Target, a GNAT-family acetyltransferase from Janthinobacterium: MNTALDLRREQASAAELMTHFLACDPAFLASLRARTSLPDYASKLHARALRFEAWSGGRLAGLLAVYHDSTAGVAYISNVSVLTDYCRQGVASQMLTTCLAHARQQGLRAITLEVARDNQPAIALYHRHGFSPLPGADDERLRMQLQFRHP

Starting design, a 91-residue minibinder: MKGLSKSEQREYLKELAKKLKDEADYIDAKLHQAQDLINRLNALLNSGDLSKENIKKMRNLISRIEDIQEEVEDFLGRVEEFIEKAKEYIS

The site on the target centred on strands bearing Y67 and Y76. Around them lay a basic helical patch (K44, R48), a turn running from D69 through T71, and a region of mixed charge (E114, D138, D139, E140, R141, R143). The binder met this surface mainly through helix 1, with further contacts from helix 2. Nothing here was measured experimentally; structures and outcomes alike are computational predictions. Each step made one substitution in the parent, the best design up to that point.

## Step 1: position 46

According to the prediction, N to S at position 46 made the binder no better or worse at holding the target. Neither side chain made steady contact from this part of helix 1. Binder H32 lost its packing against target K44 at no apparent cost, and N46 stayed.

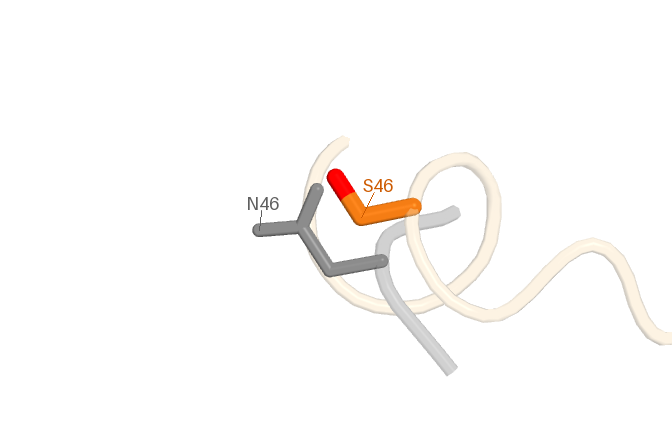
N to S at position 46, with the old side chain gray and the new one orange; target residues, blue in close-ups, are too distant to appear. Here and below, any dashes link polar atoms that lie close in one sampled model; the description keeps to bonds found in a majority of the models.

## Step 2: position 22

Against the parent, D to N at position 22 lost on predicted affinity. D22, in helix 1, only grazed target H68. Its charge may have mattered, but the variant could not be placed reliably on the target, leaving the cause unclear.

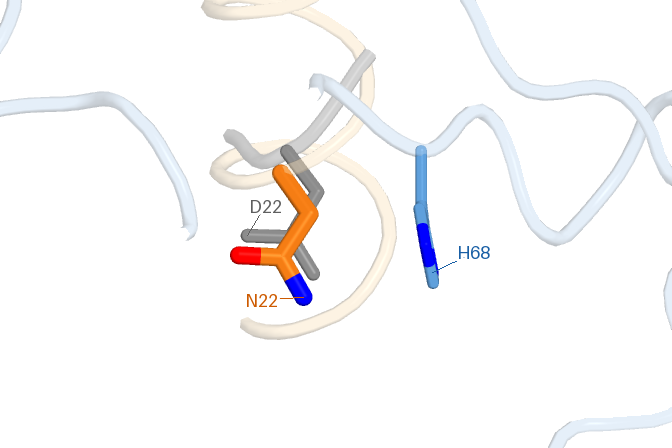
D to N at position 22, with target H68.

## Step 3: position 23

In helix 1, E to G at position 23 strengthened predicted binding. E23 had pressed against target D69, putting two negative charges together, whereas G23 only brushed target H68 and D69. Relief of that repulsion probably explained the gain, and this variant became the parent.

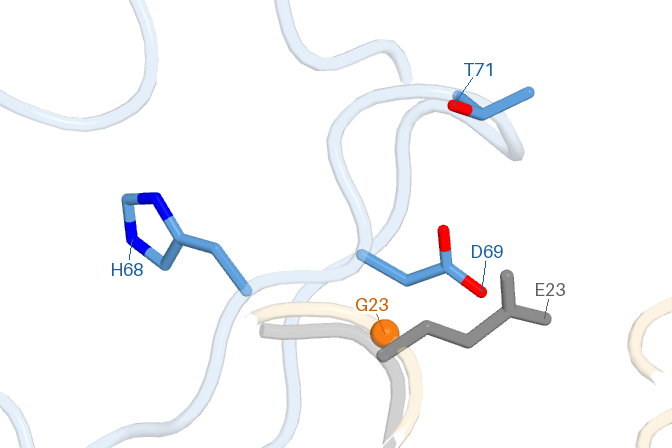
E to G at position 23, with target H68, D69 and T71.

## Step 4: position 33

Taken alone, Q to K at position 33 was expected to leave binding about as tight as before. Q33, in helix 1, lay against target Y76 and hydrogen-bonded to target E114. K33 formed a salt bridge with E114 but lost the Y76 contact and sat near the positive target R141, while binder L61 lost its packing on target D138. These effects may have cancelled, and Q33 stayed.

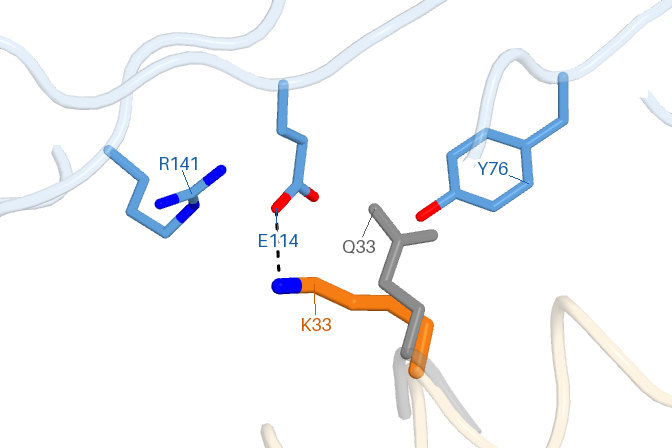
Q to K at position 33, with target Y76, E114 and R141.

## Step 5: position 40

By the prediction, R to H at position 40 left the binder's hold about the same. The salt bridges from this helix 1 position to target D138 and E140 gave way to a glancing contact with E140, suggesting that they added little net stability. R40 was retained.

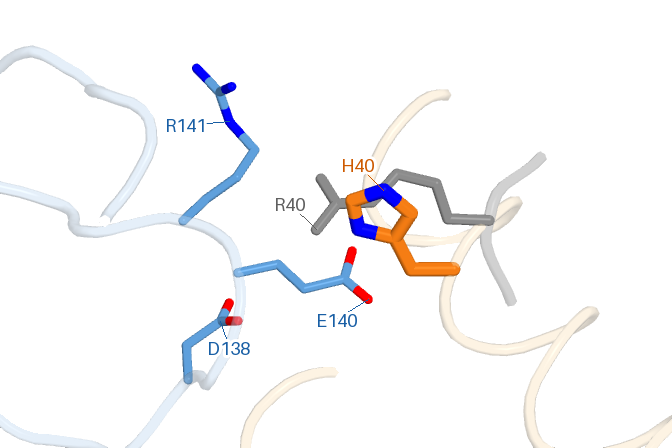
R to H at position 40, with target D138, E140 and R141.

## Step 6: position 22

Compared with the parent, D to I at position 22 lost heavily on computed affinity. I22 packed against target H68, which D22 had hardly reached, so the contacts did not explain the loss. Both N and I removed a negative charge, hinting that the carboxylate was useful.

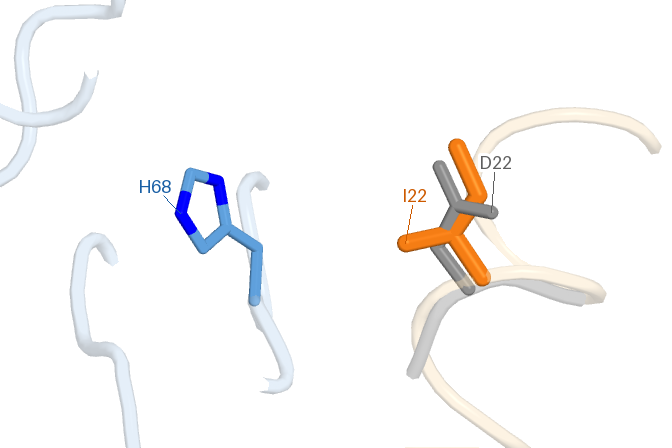
D to I at position 22, with target H68.

## Step 7: position 26

In helix 1, Y to N at position 26 greatly weakened predicted binding. Y26 had spread across target Y67, H68, D69, V74, A75 and Y76. The variant had no dependable modelled placement, but a small polar amide would be unlikely to cover the surface that the aromatic ring had.

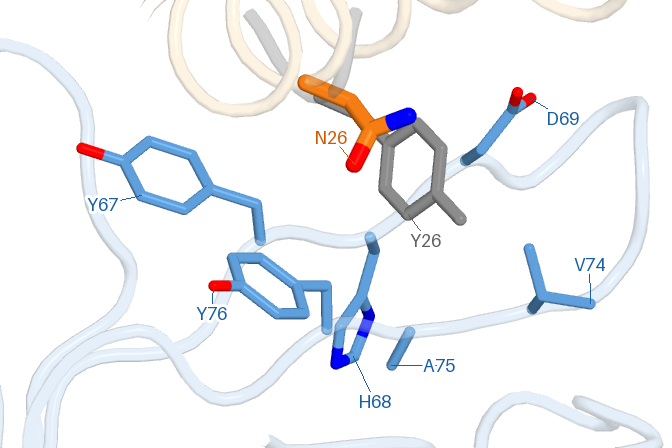
Y to N at position 26, with target Y67, H68, D69, V74, A75 and Y76.

## Step 8: position 25

On its own, D to S at position 25 gave a variant expected to bind about as tightly as the parent. D25, in helix 1, rested against target R48 and Y67, while the shorter S25 reached only Y67. The R48 contact therefore seemed dispensable, though D25 stayed.

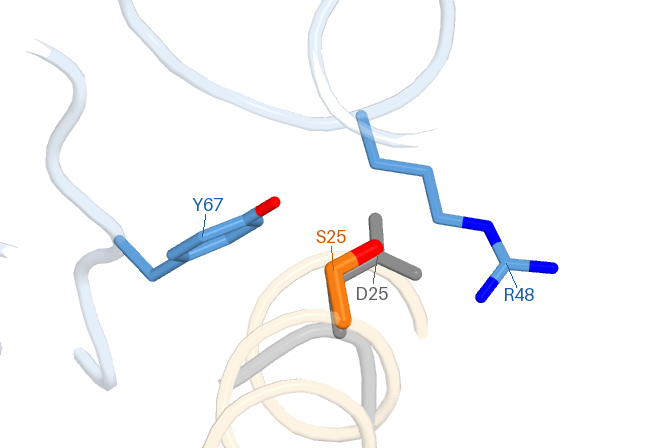
D to S at position 25, with target R48 and Y67.

## Step 9: position 52

As modelled, K to E at position 52 made the binder neither better nor worse at holding the target. Neither residue engaged the target steadily from this part of helix 2, which probably explained why the charge reversal was tolerated. The parent was unchanged.

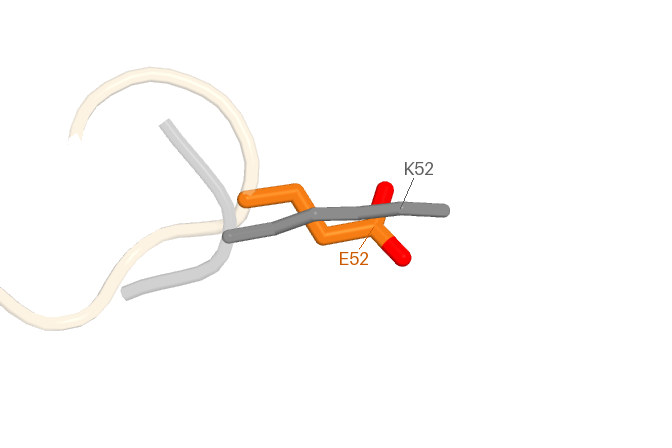
K to E at position 52, with no target residue near enough to draw.

## Step 10: position 32

Against the parent, H to D at position 32 won on predicted affinity. A hydrogen bond from helix 1 to target K44 became a salt bridge, plausibly a better match for the basic patch. Elsewhere, binder K19 gained packing on target T71, and binder Q33 and R78 gained hydrogen bonds to target Y76 and T71, respectively. D32 was carried forward alongside G23.

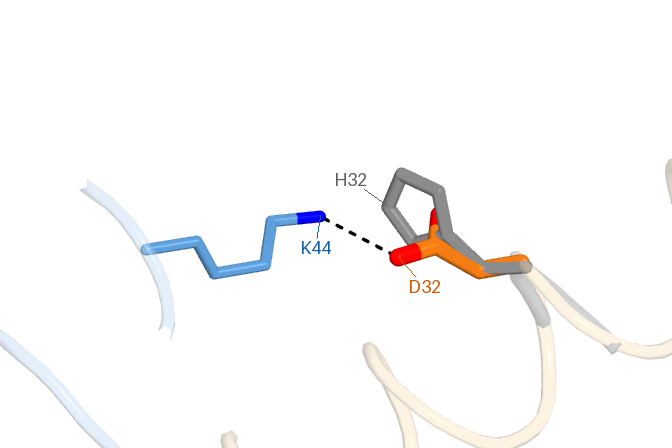
H to D at position 32, with target K44.

## Step 11: position 16

In helix 1, L to E at position 16 left predicted binding much as it was. L16 had only skimmed target T71, and E16 made no lasting contact. Contacts from binder K19 to target T71, binder R78 to target A72, and the hydrogen bond from binder Q33 to target Y76 also lapsed, suggesting that they mattered little. L16 stayed.

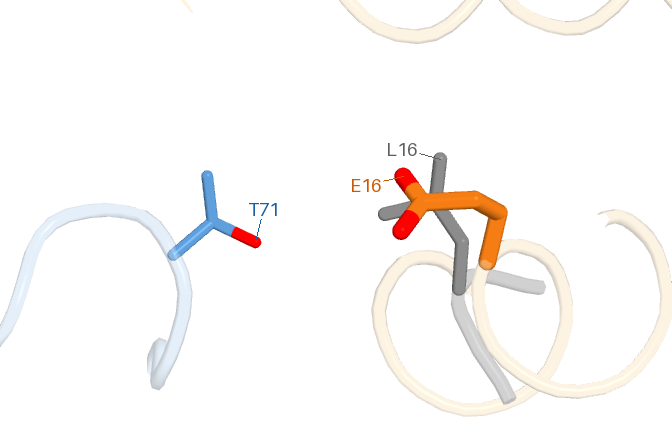
L to E at position 16, with target T71.

## Step 12: position 32

Taken alone, D to W at position 32 gave a variant predicted to bind less tightly than the parent. W32 lay against target T36 and K44 but could not form the salt bridge. Binder R40 gained packing on target R141, while binder K19 and R78 lost contacts around target T71. Since D outperformed both H and W, charge pairing appeared more useful here than bulk.

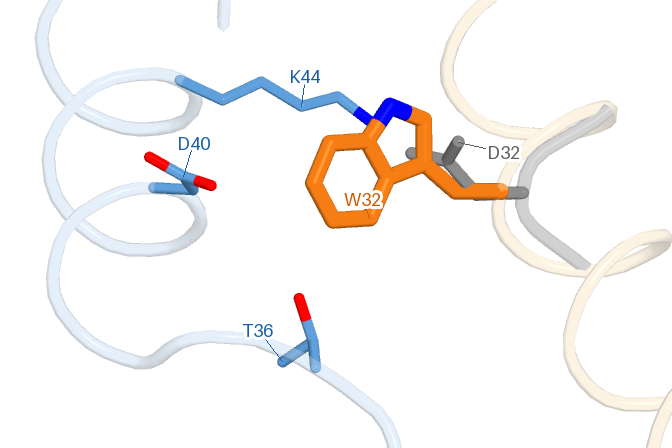
D to W at position 32, with target T36, D40 and K44.

## Step 13: position 78

According to the prediction, R to M at position 78 made the binder worse at holding the target. From helix 2, R78 had formed a salt bridge with target D69, hydrogen-bonded to target T71, and packed against T71 and neighbouring A72. M78 kept only the T71 packing, so the charged, hydrogen-bonding tip was probably what counted.

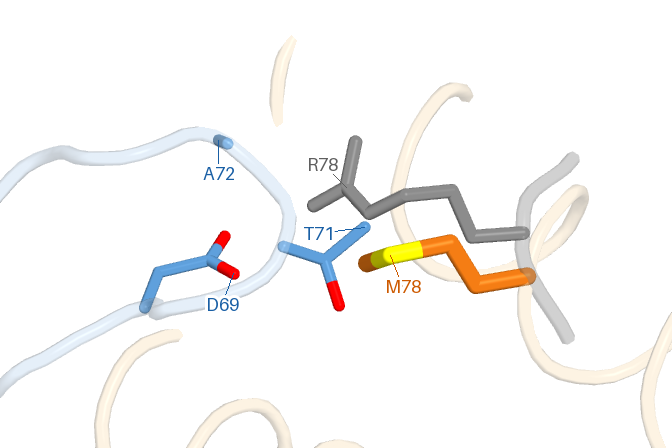
R to M at position 78, with target D69, T71 and A72.

## Step 14: position 29

Set against the parent, A to G at position 29 lost by a wide margin on predicted affinity. The A29 methyl had nestled against target Y67 and Y76, while G29 scarcely reached Y76. The hydrogen bond from binder Q33 to target E114 also went, as did some contacts with target T71. Glycine probably left a gap at the centre of the interface and may have loosened helix 1.

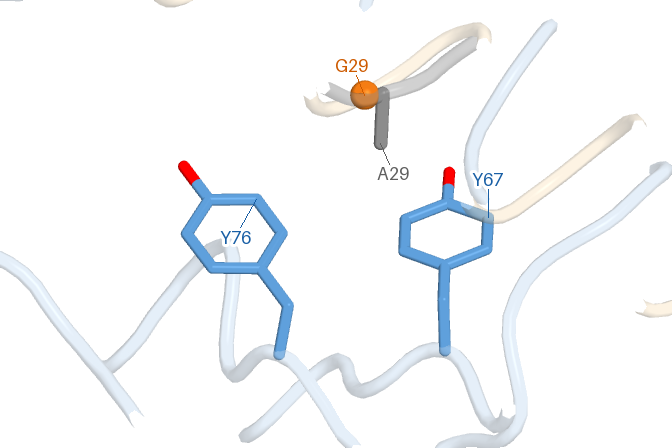
A to G at position 29, with target Y67 and Y76.

## Step 15: position 64

In helix 2, R to H at position 64 strengthened modelled binding. R64 had formed salt bridges with target E114 and D138 and touched target G136, but sat near the positive target R143. H64, smaller and usually neutral, packed against R143 instead.

Binder R40 and N60 gained packing on target R141 and G136, respectively, while the side contacts gained in step 10 lapsed. Reduced repulsion and a closer fit may have outweighed the lost salt bridges. This variant became the parent.

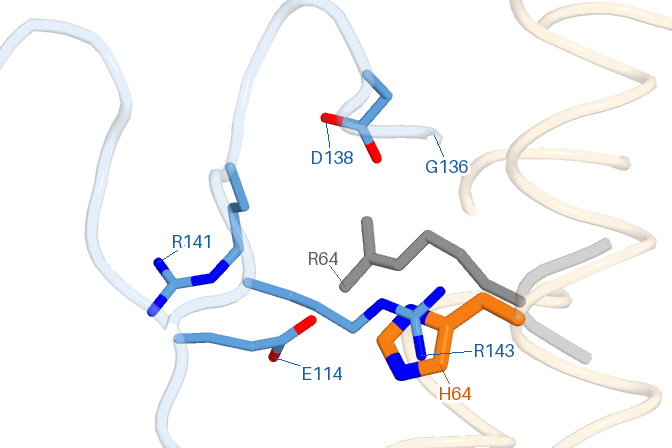
R to H at position 64, with target E114, G136, D138, R141 and R143.

## Step 16: position 25

By itself, D to Y at position 25 was expected to leave binding about as tight as the parent's. Y25 touched target R48 and Y67, just as D25 had. With S also tolerated, the position seemed insensitive to size and charge, and D25 remained.

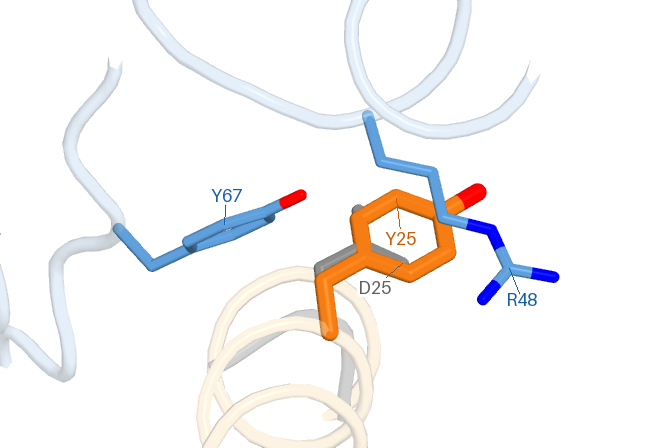
D to Y at position 25, with target R48 and Y67.

## Step 17: position 30

In the prediction, K to F at position 30 made the binder far worse at holding the target. Both side chains packed against target Y76 from helix 1. Binder Q33 and H64 gained hydrogen bonds to target Y76 and E114, respectively, but binder R40 lost its packing on target R141, and binder N60 lost contact with target G136 and the A137 backbone. The rigid ring may have shifted the binder away from that loop, though the local contacts gave no clear cause.

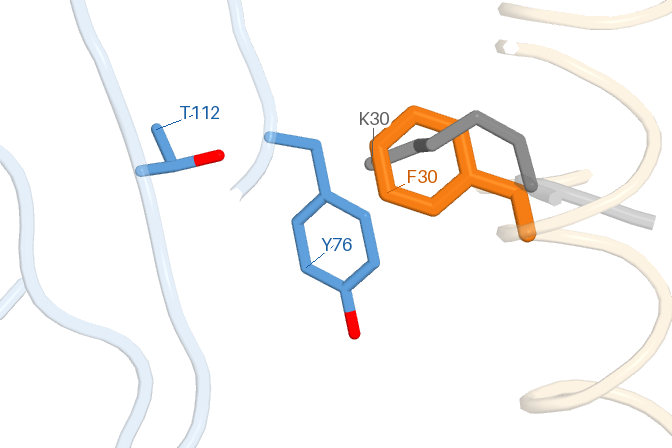
K to F at position 30, with target Y76 and T112.

## The resulting design and the target's preferences

The best design came from step 15 and was predicted to bind far better than the start. It combined E to G at position 23, H to D at position 32 and R to H at position 64.

Final sequence: MKGLSKSEQREYLKELAKKLKDGADYIDAKLDQAQDLINRLNALLNSGDLSKENIKKMRNLISHIEDIQEEVEDFLGRVEEFIEKAKEYIS

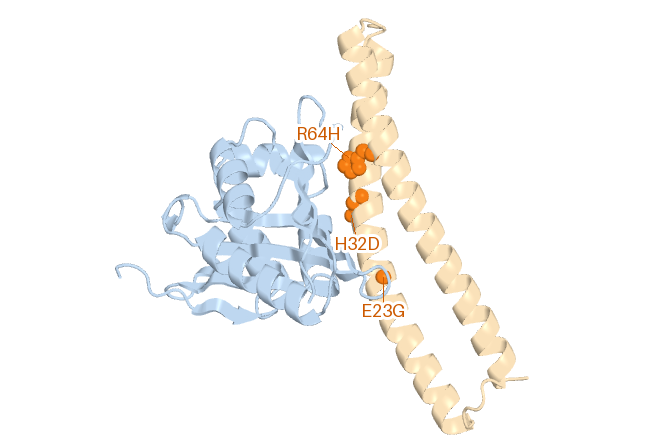
The whole final complex, with the target pale blue, the binder pale orange and the side chains that differ from the start as orange spheres.

At the centre of the interface, the predictions favored binder Y26, A29 and K30: an aromatic ring across the target's strands, a methyl against target Y67 and Y76, and a flexible chain along Y76. Replacing them with N, G and F, respectively, was very costly. Binder D22 was also preferred to either neutral replacement, despite its scant contact.

Around that centre, the predictions favored matched charges, with an acid at binder position 32 for target K44 and an arginine at binder position 78 for target D69. Hydrophobic replacements fared worse at both. They also favored avoiding an acid at binder position 23, beside target D69, and an arginine at binder position 64, beside target R143, where G and H did better.

Binder positions 16, 25, 33, 40, 46 and 52 tolerated the substitutions tried. The modelled salt bridges from binder D28 to target K44 and R48, and from binder D67 to target R143, remained untested.